User: The target is cytosolic iron-sulfur assembly component 2A.

Target sequence: MQRVSGLLSWTLSRVLWLSGLSEPGAARQPRIMEEKALEVYDLIRTIRDPEKPNTLEELEVVSESCVEVQEINEEEYLVIIRFTPTVPHCSLATLIGLCLRVKLQRCLPFKHKLEIYISEGTHSTEEDINKQINDKERVAAAMENPNLREIVEQCVLEPD

Starting binder: PSPKEIELAILRRMLMETQIYLIKLLFFGPDAKDSPEEFQRKLDAAEEMIEMLKRMIREVENQ

A model of the two together, with the target as the first chain:
Amino acid sequence: MQRVSGLLSWTLSRVLWLSGLSEPGAARQPRIMEEKALEVYDLIRTIRDPEKPNTLEELEVVSESCVEVQEINEEEYLVIIRFTPTVPHCSLATLIGLCLRVKLQRCLPFKHKLEIYISEGTHSTEEDINKQINDKERVAAAMENPNLREIVEQCVLEPD
Amino acid sequence: PSPKEIELAILRRMLMETQIYLIKLLFFGPDAKDSPEEFQRKLDAAEEMIEMLKRMIREVENQ
């Protein structure tokens, strides 16, 4: 009951925002960021897990609350994603982070800077993984490897 | 499960483990003692293993 009521409230807020029935001025900026966050989430939720026959949404690796969008300037946004890998393997978590980056670089229709973090509570391993995922030069060098590109492509490919 | 299905599951697991090793090399590097040449040899060996496992999987699938 309460989950259904919360869903209806969320959905109604979206409809009112889209229809322009809400106050346009100051209220539109938070809704614009929420709309962009949903756009980001819709792109990443269908990414396939590299080991399991499931999407990241189905495995709860990502959820709507994992995505935050902030405006840097009129044309560029900061997208922050925190995800929860299914297993604490540094290589698999790194691969999921790559898939997030590649999918958004291809498909997101607005200019952005991207930060990707693991939300688990382990110390040094999480810090190292977060550092690697956010190192654009290391990511670009690694993605020159054709076998890595192939794995990422299989995960980010749209479902049949 | 059939013997074919068991063999495919084993080969696919080995492929995934080799791919995980490749990701480790690319992002976390080899042991600190590895020279650039030793690191490149490890990369090449991992890539050759991946290609061999893919070929073996295709052969079993076509039985």

Model: All structures and outcomes here are computed predictions, untested by experiment.

User: What does L22F+L26D do in the first round?

Model: In the binder's first helix, Leu22 grazes target Asn145 and Asn147, while Leu26 rests against target Asn145 and Leu148. The pair ranks much lower than the start. No reliable binding arrangement emerges. Burying a charge at position 26 may be costly, but the bulkier phenylalanine could also contribute.

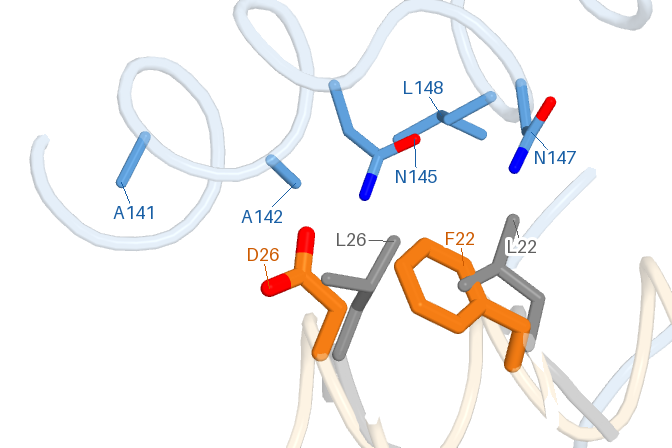
L22F+L26D near target Ala142, Asn145, Asn147 and Leu148, with old side chains gray, new ones orange and target residues blue. These views use one predicted model apiece and draw its polar contacts as dashes; the text follows the consensus of the predictions, so the two can differ.

User: What about I23T?

Model: Binder Ile23, also in the first helix, sits against target Ser91, Leu95 and Leu148. Threonine is predicted to weaken binding. The binder's placement becomes uncertain, perhaps because a smaller, polar side chain fits poorly between the two leucines.

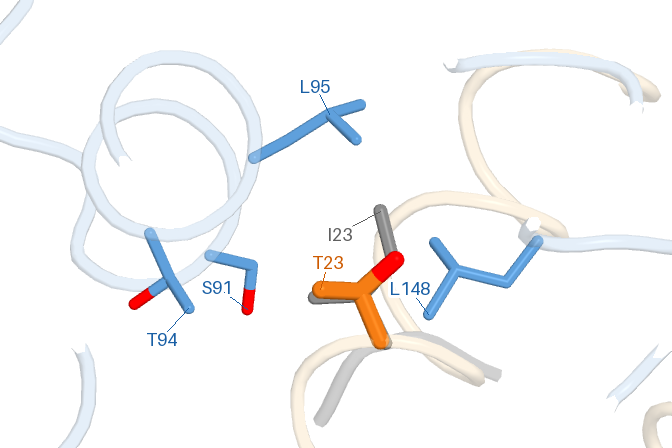
I23T beside target Ser91, Thr94, Leu95 and Leu148.

User: How does Q19W+F27Y fare?

Model: Binder Gln19, in the first helix, touches target Ile151. Phe27, in the binder's loop, nestles among target Thr94, Leu98, Arg138, Val139, Ala142 and Leu148, its backbone hydrogen-bonding to Arg138. This variant ranks far below the start. It yields no dependable complex. Either tryptophan's bulk or tyrosine's hydroxyl in a largely nonpolar pocket could be responsible.

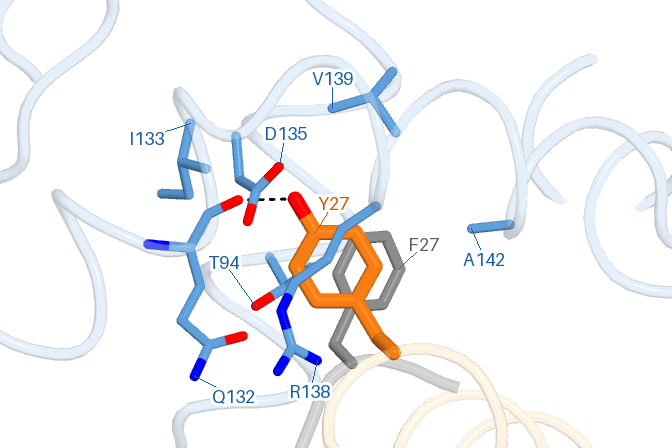
F27Y among target Thr94, Gln132, Arg138, Val139 and Ala142.

User: And E47Y?

Model: Glu47, in the binder's second helix, hydrogen-bonds to target Asn145. With tyrosine, the design is predicted to bind much more weakly. Its contacts cannot be assigned, but a large ring may not suit this polar spot.

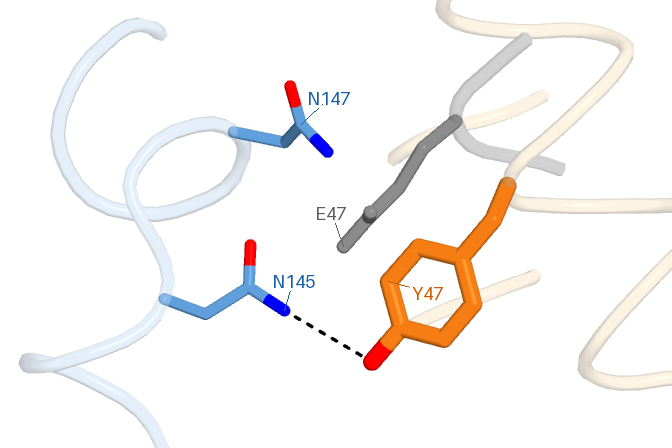
E47Y beside target Asn145 and Asn147.

User: What happens with Q19I?

Model: Binder Gln19 lies against Ile151 on a target helix. The substitution ranks higher, giving the best design so far. Ile19 keeps that contact, probably matching a nonpolar partner better than an amide does. Binder Met16 also reaches Ile151, and binder Glu47 and Lys54 gain hydrogen bonds to target Asn147, although binder Leu26 leaves target Leu148.

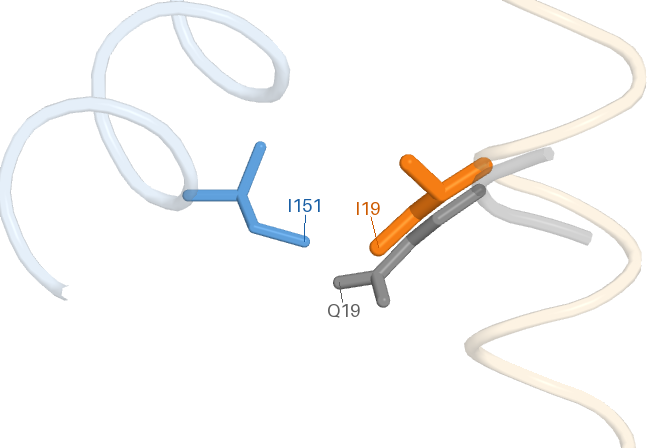
Q19I next to target Ile151.

User: With Q19I carried forward, what does F27W do?

Model: Binder Phe27 now occupies a pocket of target Thr94, Leu98, Gln132, Arg138, Val139 and Ala142. Tryptophan is predicted to be strongly deleterious. It touches the same residues and adds a hydrogen bond to Gln132's backbone, while binder Leu26 loses its backbone hydrogen bond to Arg138. These contacts hardly explain so large a drop; the bigger ring may strain the fit.

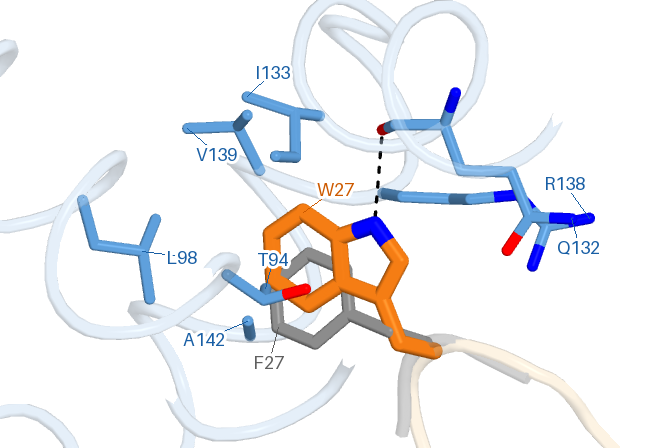
F27W among target Thr94, Leu98, Gln132, Arg138 and Val139.

User: How about I23L+I50L?

Model: Binder Ile23 contacts target Ser91, Thr94, Leu95 and Leu148, and Ile50, in the binder's second helix, meets target Asn147. The pair ranks far lower than the best design so far. The binder has no convincing placement. Leucine is similarly hydrophobic but branches differently, so shape probably matters at one or both sites.

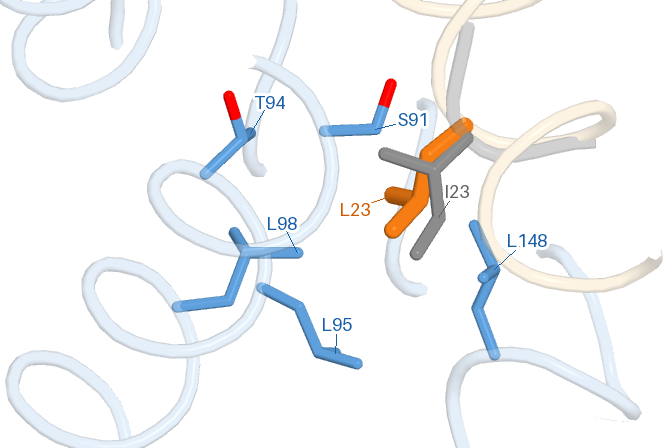
I23L beside target Ser91, Thr94, Leu95, Leu98 and Leu148.

User: And I23H+E51S?

Model: Binder Ile23 fills that same patch, while the binder's Glu51, in its second helix, only brushes target Asn147. Together these substitutions are predicted to weaken binding greatly. No trustworthy interface results. A polar ring plausibly suits the target's leucines poorly, though this round does not isolate it.

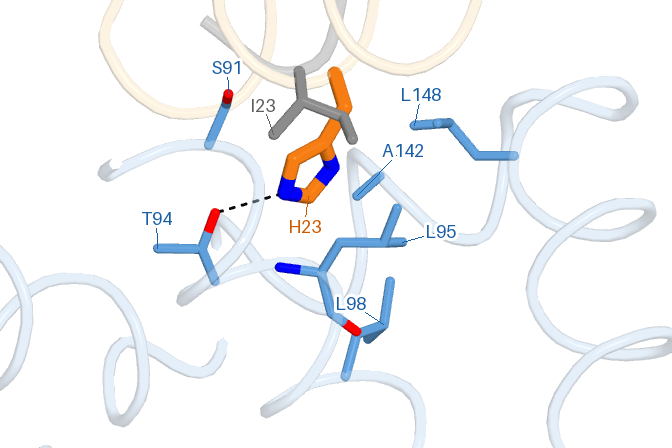
I23H near target Ser91, Thr94, Leu95 and Leu148.

User: What does I20E change?

Model: Ile20, in the binder's first helix, leans on target Leu92 and hydrogen-bonds through its backbone to target Ser91. The substitution is predicted to be neutral and is not kept. Glu20 retains the bond and trades its Leu92 contact for Ser91, close to the like charge of target Glu51. The site may be exposed enough to tolerate this.

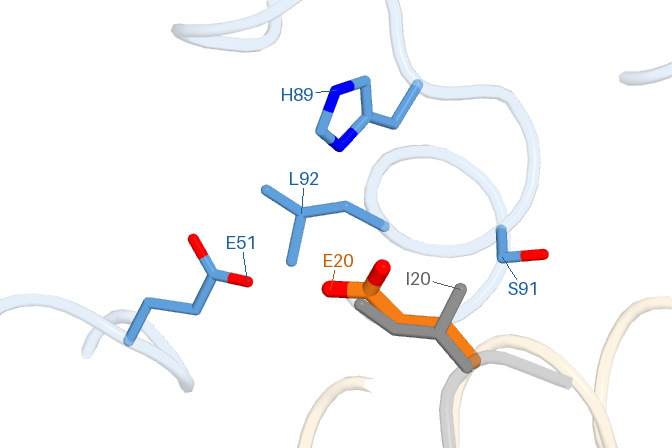
I20E beside target Glu51, His89, Ser91 and Leu92.

User: What about I20R+F27W?

Model: Binder Ile20 meets target Ser91 and Leu92, and binder Phe27 fills the pocket around target Val139. The combination ranks lower than the best design so far. Arg20 forms a salt bridge with target Glu51, Trp27 repeats its earlier contacts, and binder Leu22 reaches target Leu148. The drop is smaller than with F27W alone, suggesting that the charge pairing partly compensates.

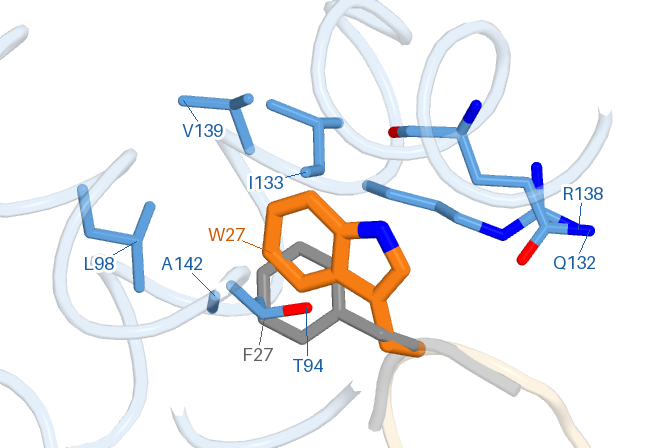
F27W surrounded by target Thr94, Leu98, Gln132, Val139 and Ala142.

User: How does E51H+K54F do?

Model: In the binder's second helix, Glu51 skims target Asn147, while Lys54 hydrogen-bonds to it and forms a salt bridge with target Glu150. This design is predicted to bind far more weakly. Its position on the target is unresolved. Phenylalanine can make neither of lysine's polar interactions, a likely cost, although histidine may share the blame.

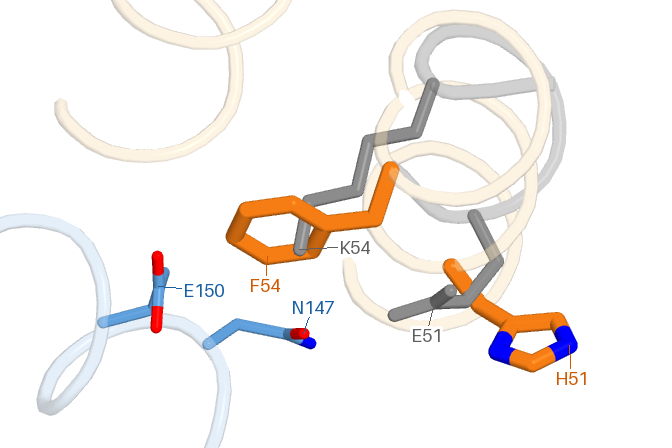
E51H+K54F near target Asn147 and Glu150.

User: And I23E+F27W?

Model: Binder Ile23 and Phe27 cover adjoining patches that include target Leu95, Leu148, Leu98 and Val139. The variant ranks much lower. There is no reliable complex to inspect. F27W is already unfavorable alone, and a carboxylate among leucines probably adds a penalty.

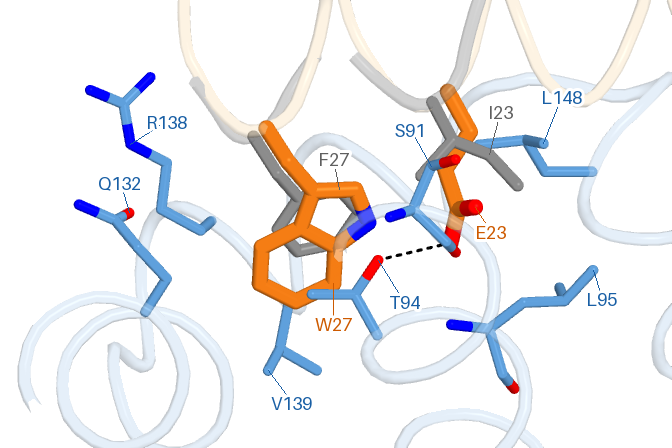
I23E+F27W among target Thr94, Leu95, Arg138, Val139 and Leu148.

User: What comes of F39N+E47N?

Model: Both lie in the binder's second helix, where Phe39 has no lasting target contact and Glu47 hydrogen-bonds to target Asn145 and Asn147. The pair is predicted to be beneficial and joins Q19I in the best design so far. Asn47 keeps both bonds, and Asn39 stays off the interface. Binder Leu22 settles against target Asn145, while binder Met16 leaves target Ile151. A compact, neutral amide may suit the asparagines better, but the two substitutions' effects cannot be separated.

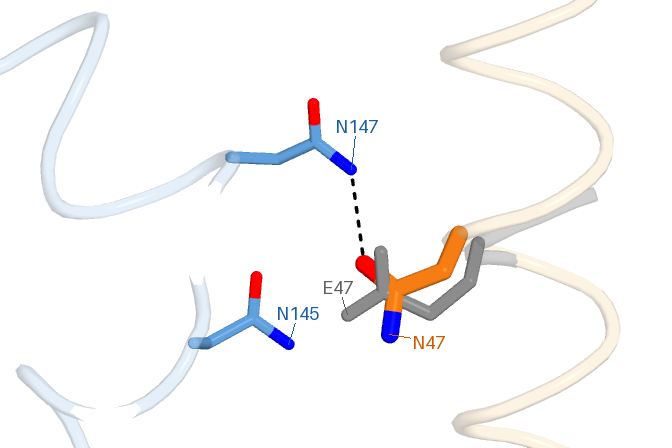
E47N beside target Asn145 and Asn147.

User: From there, what does I20Y+F28P do?

Model: Binder Ile20 touches target Ser91 and Leu92, and Phe28, in the binder's loop, lies against target Cys90, Asp128, Ile129 and Gln132. This variant is predicted to bind more tightly and becomes the best design so far. Tyr20 keeps the old contacts, reaches target His89 and hydrogen-bonds to target Glu51. Pro28 gives up phenylalanine's packing but makes a backbone hydrogen bond to Gln132. Binder Pro30 now meets target Asp128, and binder Leu26 meets target Asn145. Tyrosine's wider reach, a stiffer loop or both could explain the gain.

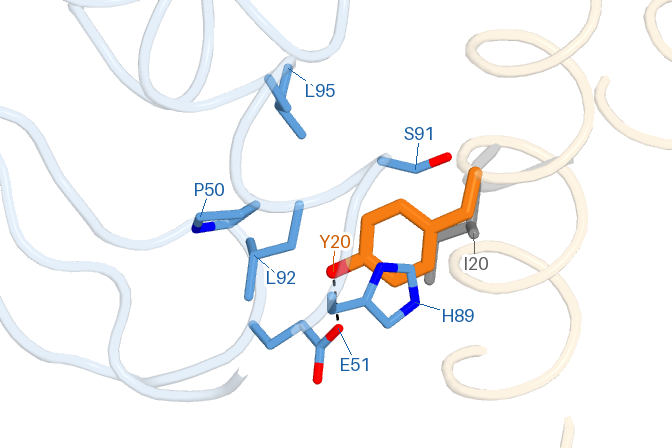
I20Y among target Pro50, Glu51, His89, Ser91 and Leu92.

User: How about R13K+P28I?

Model: Arg13, in the binder's first helix, forms a salt bridge with target Glu51, and binder Pro28 has its backbone bond to target Gln132. The pair ranks lower. Lys13 makes no steady contact, Ile28 scarcely reaches Gln132, and binder Pro30 leaves target Asp128. New contacts, from binder Met16 to target Pro50 and from binder Phe27's backbone to target Arg138, apparently fail to offset the altered loop or lost bridge.

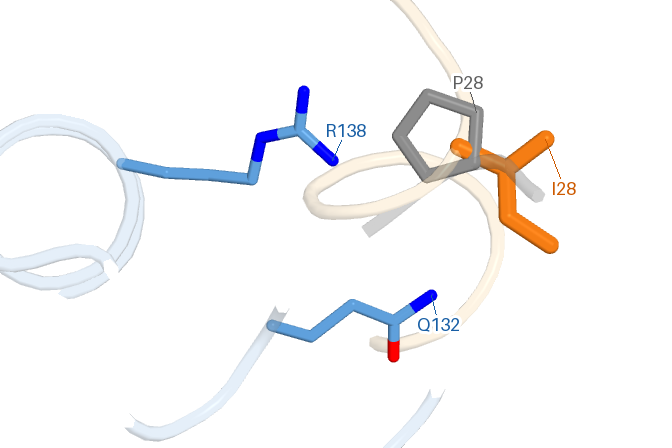
P28I near target Gln132 and Arg138.

User: What does G29S+I50L do?

Model: Gly29, in the binder's loop, lightly touches target Gln132, and binder Ile50 rests on target Asn147. The ranking is essentially unchanged, so neither substitution is kept. Both new residues make the same contacts, and binder Met16 picks up target Pro50. Leucine's apparent tolerance here points toward I23L as the problem in I23L+I50L, though the surrounding design differs.

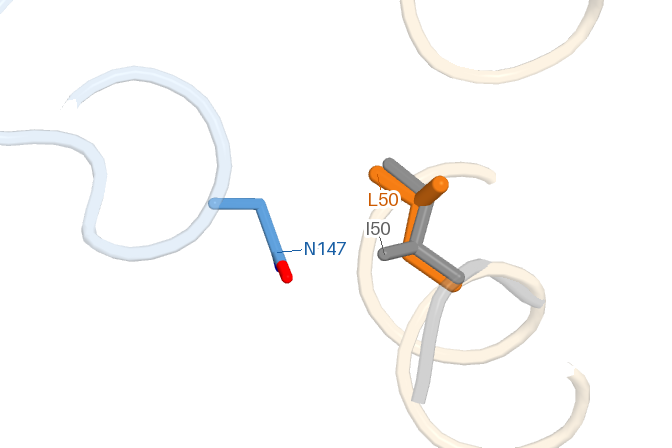
I50L next to target Asn147.

User: And R13H+I50T?

Model: Binder Arg13 pairs with target Glu51, and binder Ile50 contacts target Asn147. These substitutions are predicted to be neutral together and are not carried forward. His13 loses the salt bridge, while Thr50 still meets Asn147. Binder Met16 gains target Pro50, and binder Leu22 loses target Asn145. The bridge seems dispensable, hinting that the loop change matters more in R13K+P28I.

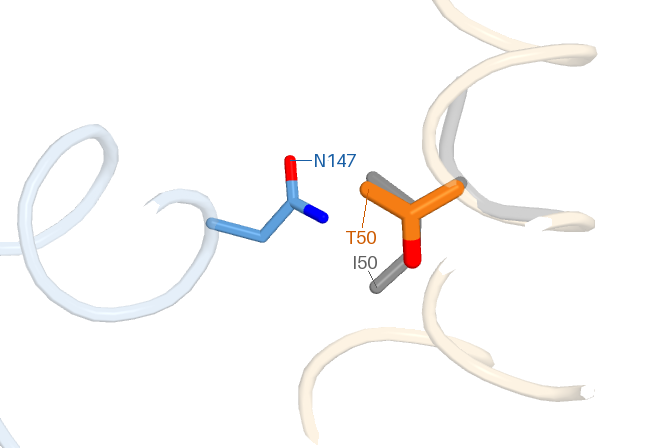
I50T beside target Asn147.

User: Which design is best overall?

Model: The one carrying Q19I+I20Y+F28P+F39N+E47N ranks far higher than the start, with a confidently predicted interface.

Its sequence is: PSPKEIELAILRRMLMETIYYLIKLLFPGPDAKDSPEENQRKLDAANEMIEMLKRMIREVENQ

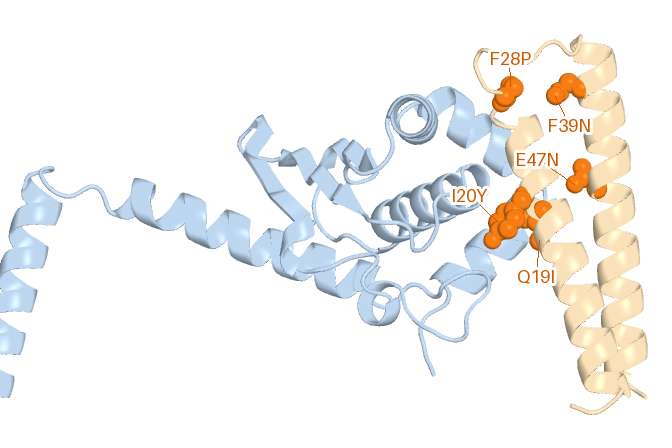
The whole final complex, with the target pale blue, the binder pale orange and side chains that differ from the start as orange spheres.

User: What does this target want from a binder?

Model: The predictions favor a closely fitted hydrophobic center: binder Ile23 against target Leu95 and Leu148, binder Phe27 among target Leu98, Val139 and Ala142, and binder Ile19 on target Ile151, with binder Leu22 and Leu26 alongside.

Around that center, they favor polar partners: binder Asn47 for target Asn145 and Asn147, and binder Lys54 for target Asn147 and Glu150. Binder Tyr20 reaches target Glu51 and His89, while binder Pro28 offers its backbone to target Gln132. The support for Asn47, Tyr20 and Pro28 comes only from paired substitutions. Binder positions 13, 29 and 50 appear more permissive, and position 20 tolerates a charge.

In the binder, the predictions argue against threonine at 23, tryptophan at 27 and tyrosine at 47. Every other variant that replaces Ile23 or Phe27 also ranks lower, as do the pairs placing aspartate at 26 or phenylalanine at 54, so those positions are best left as they are.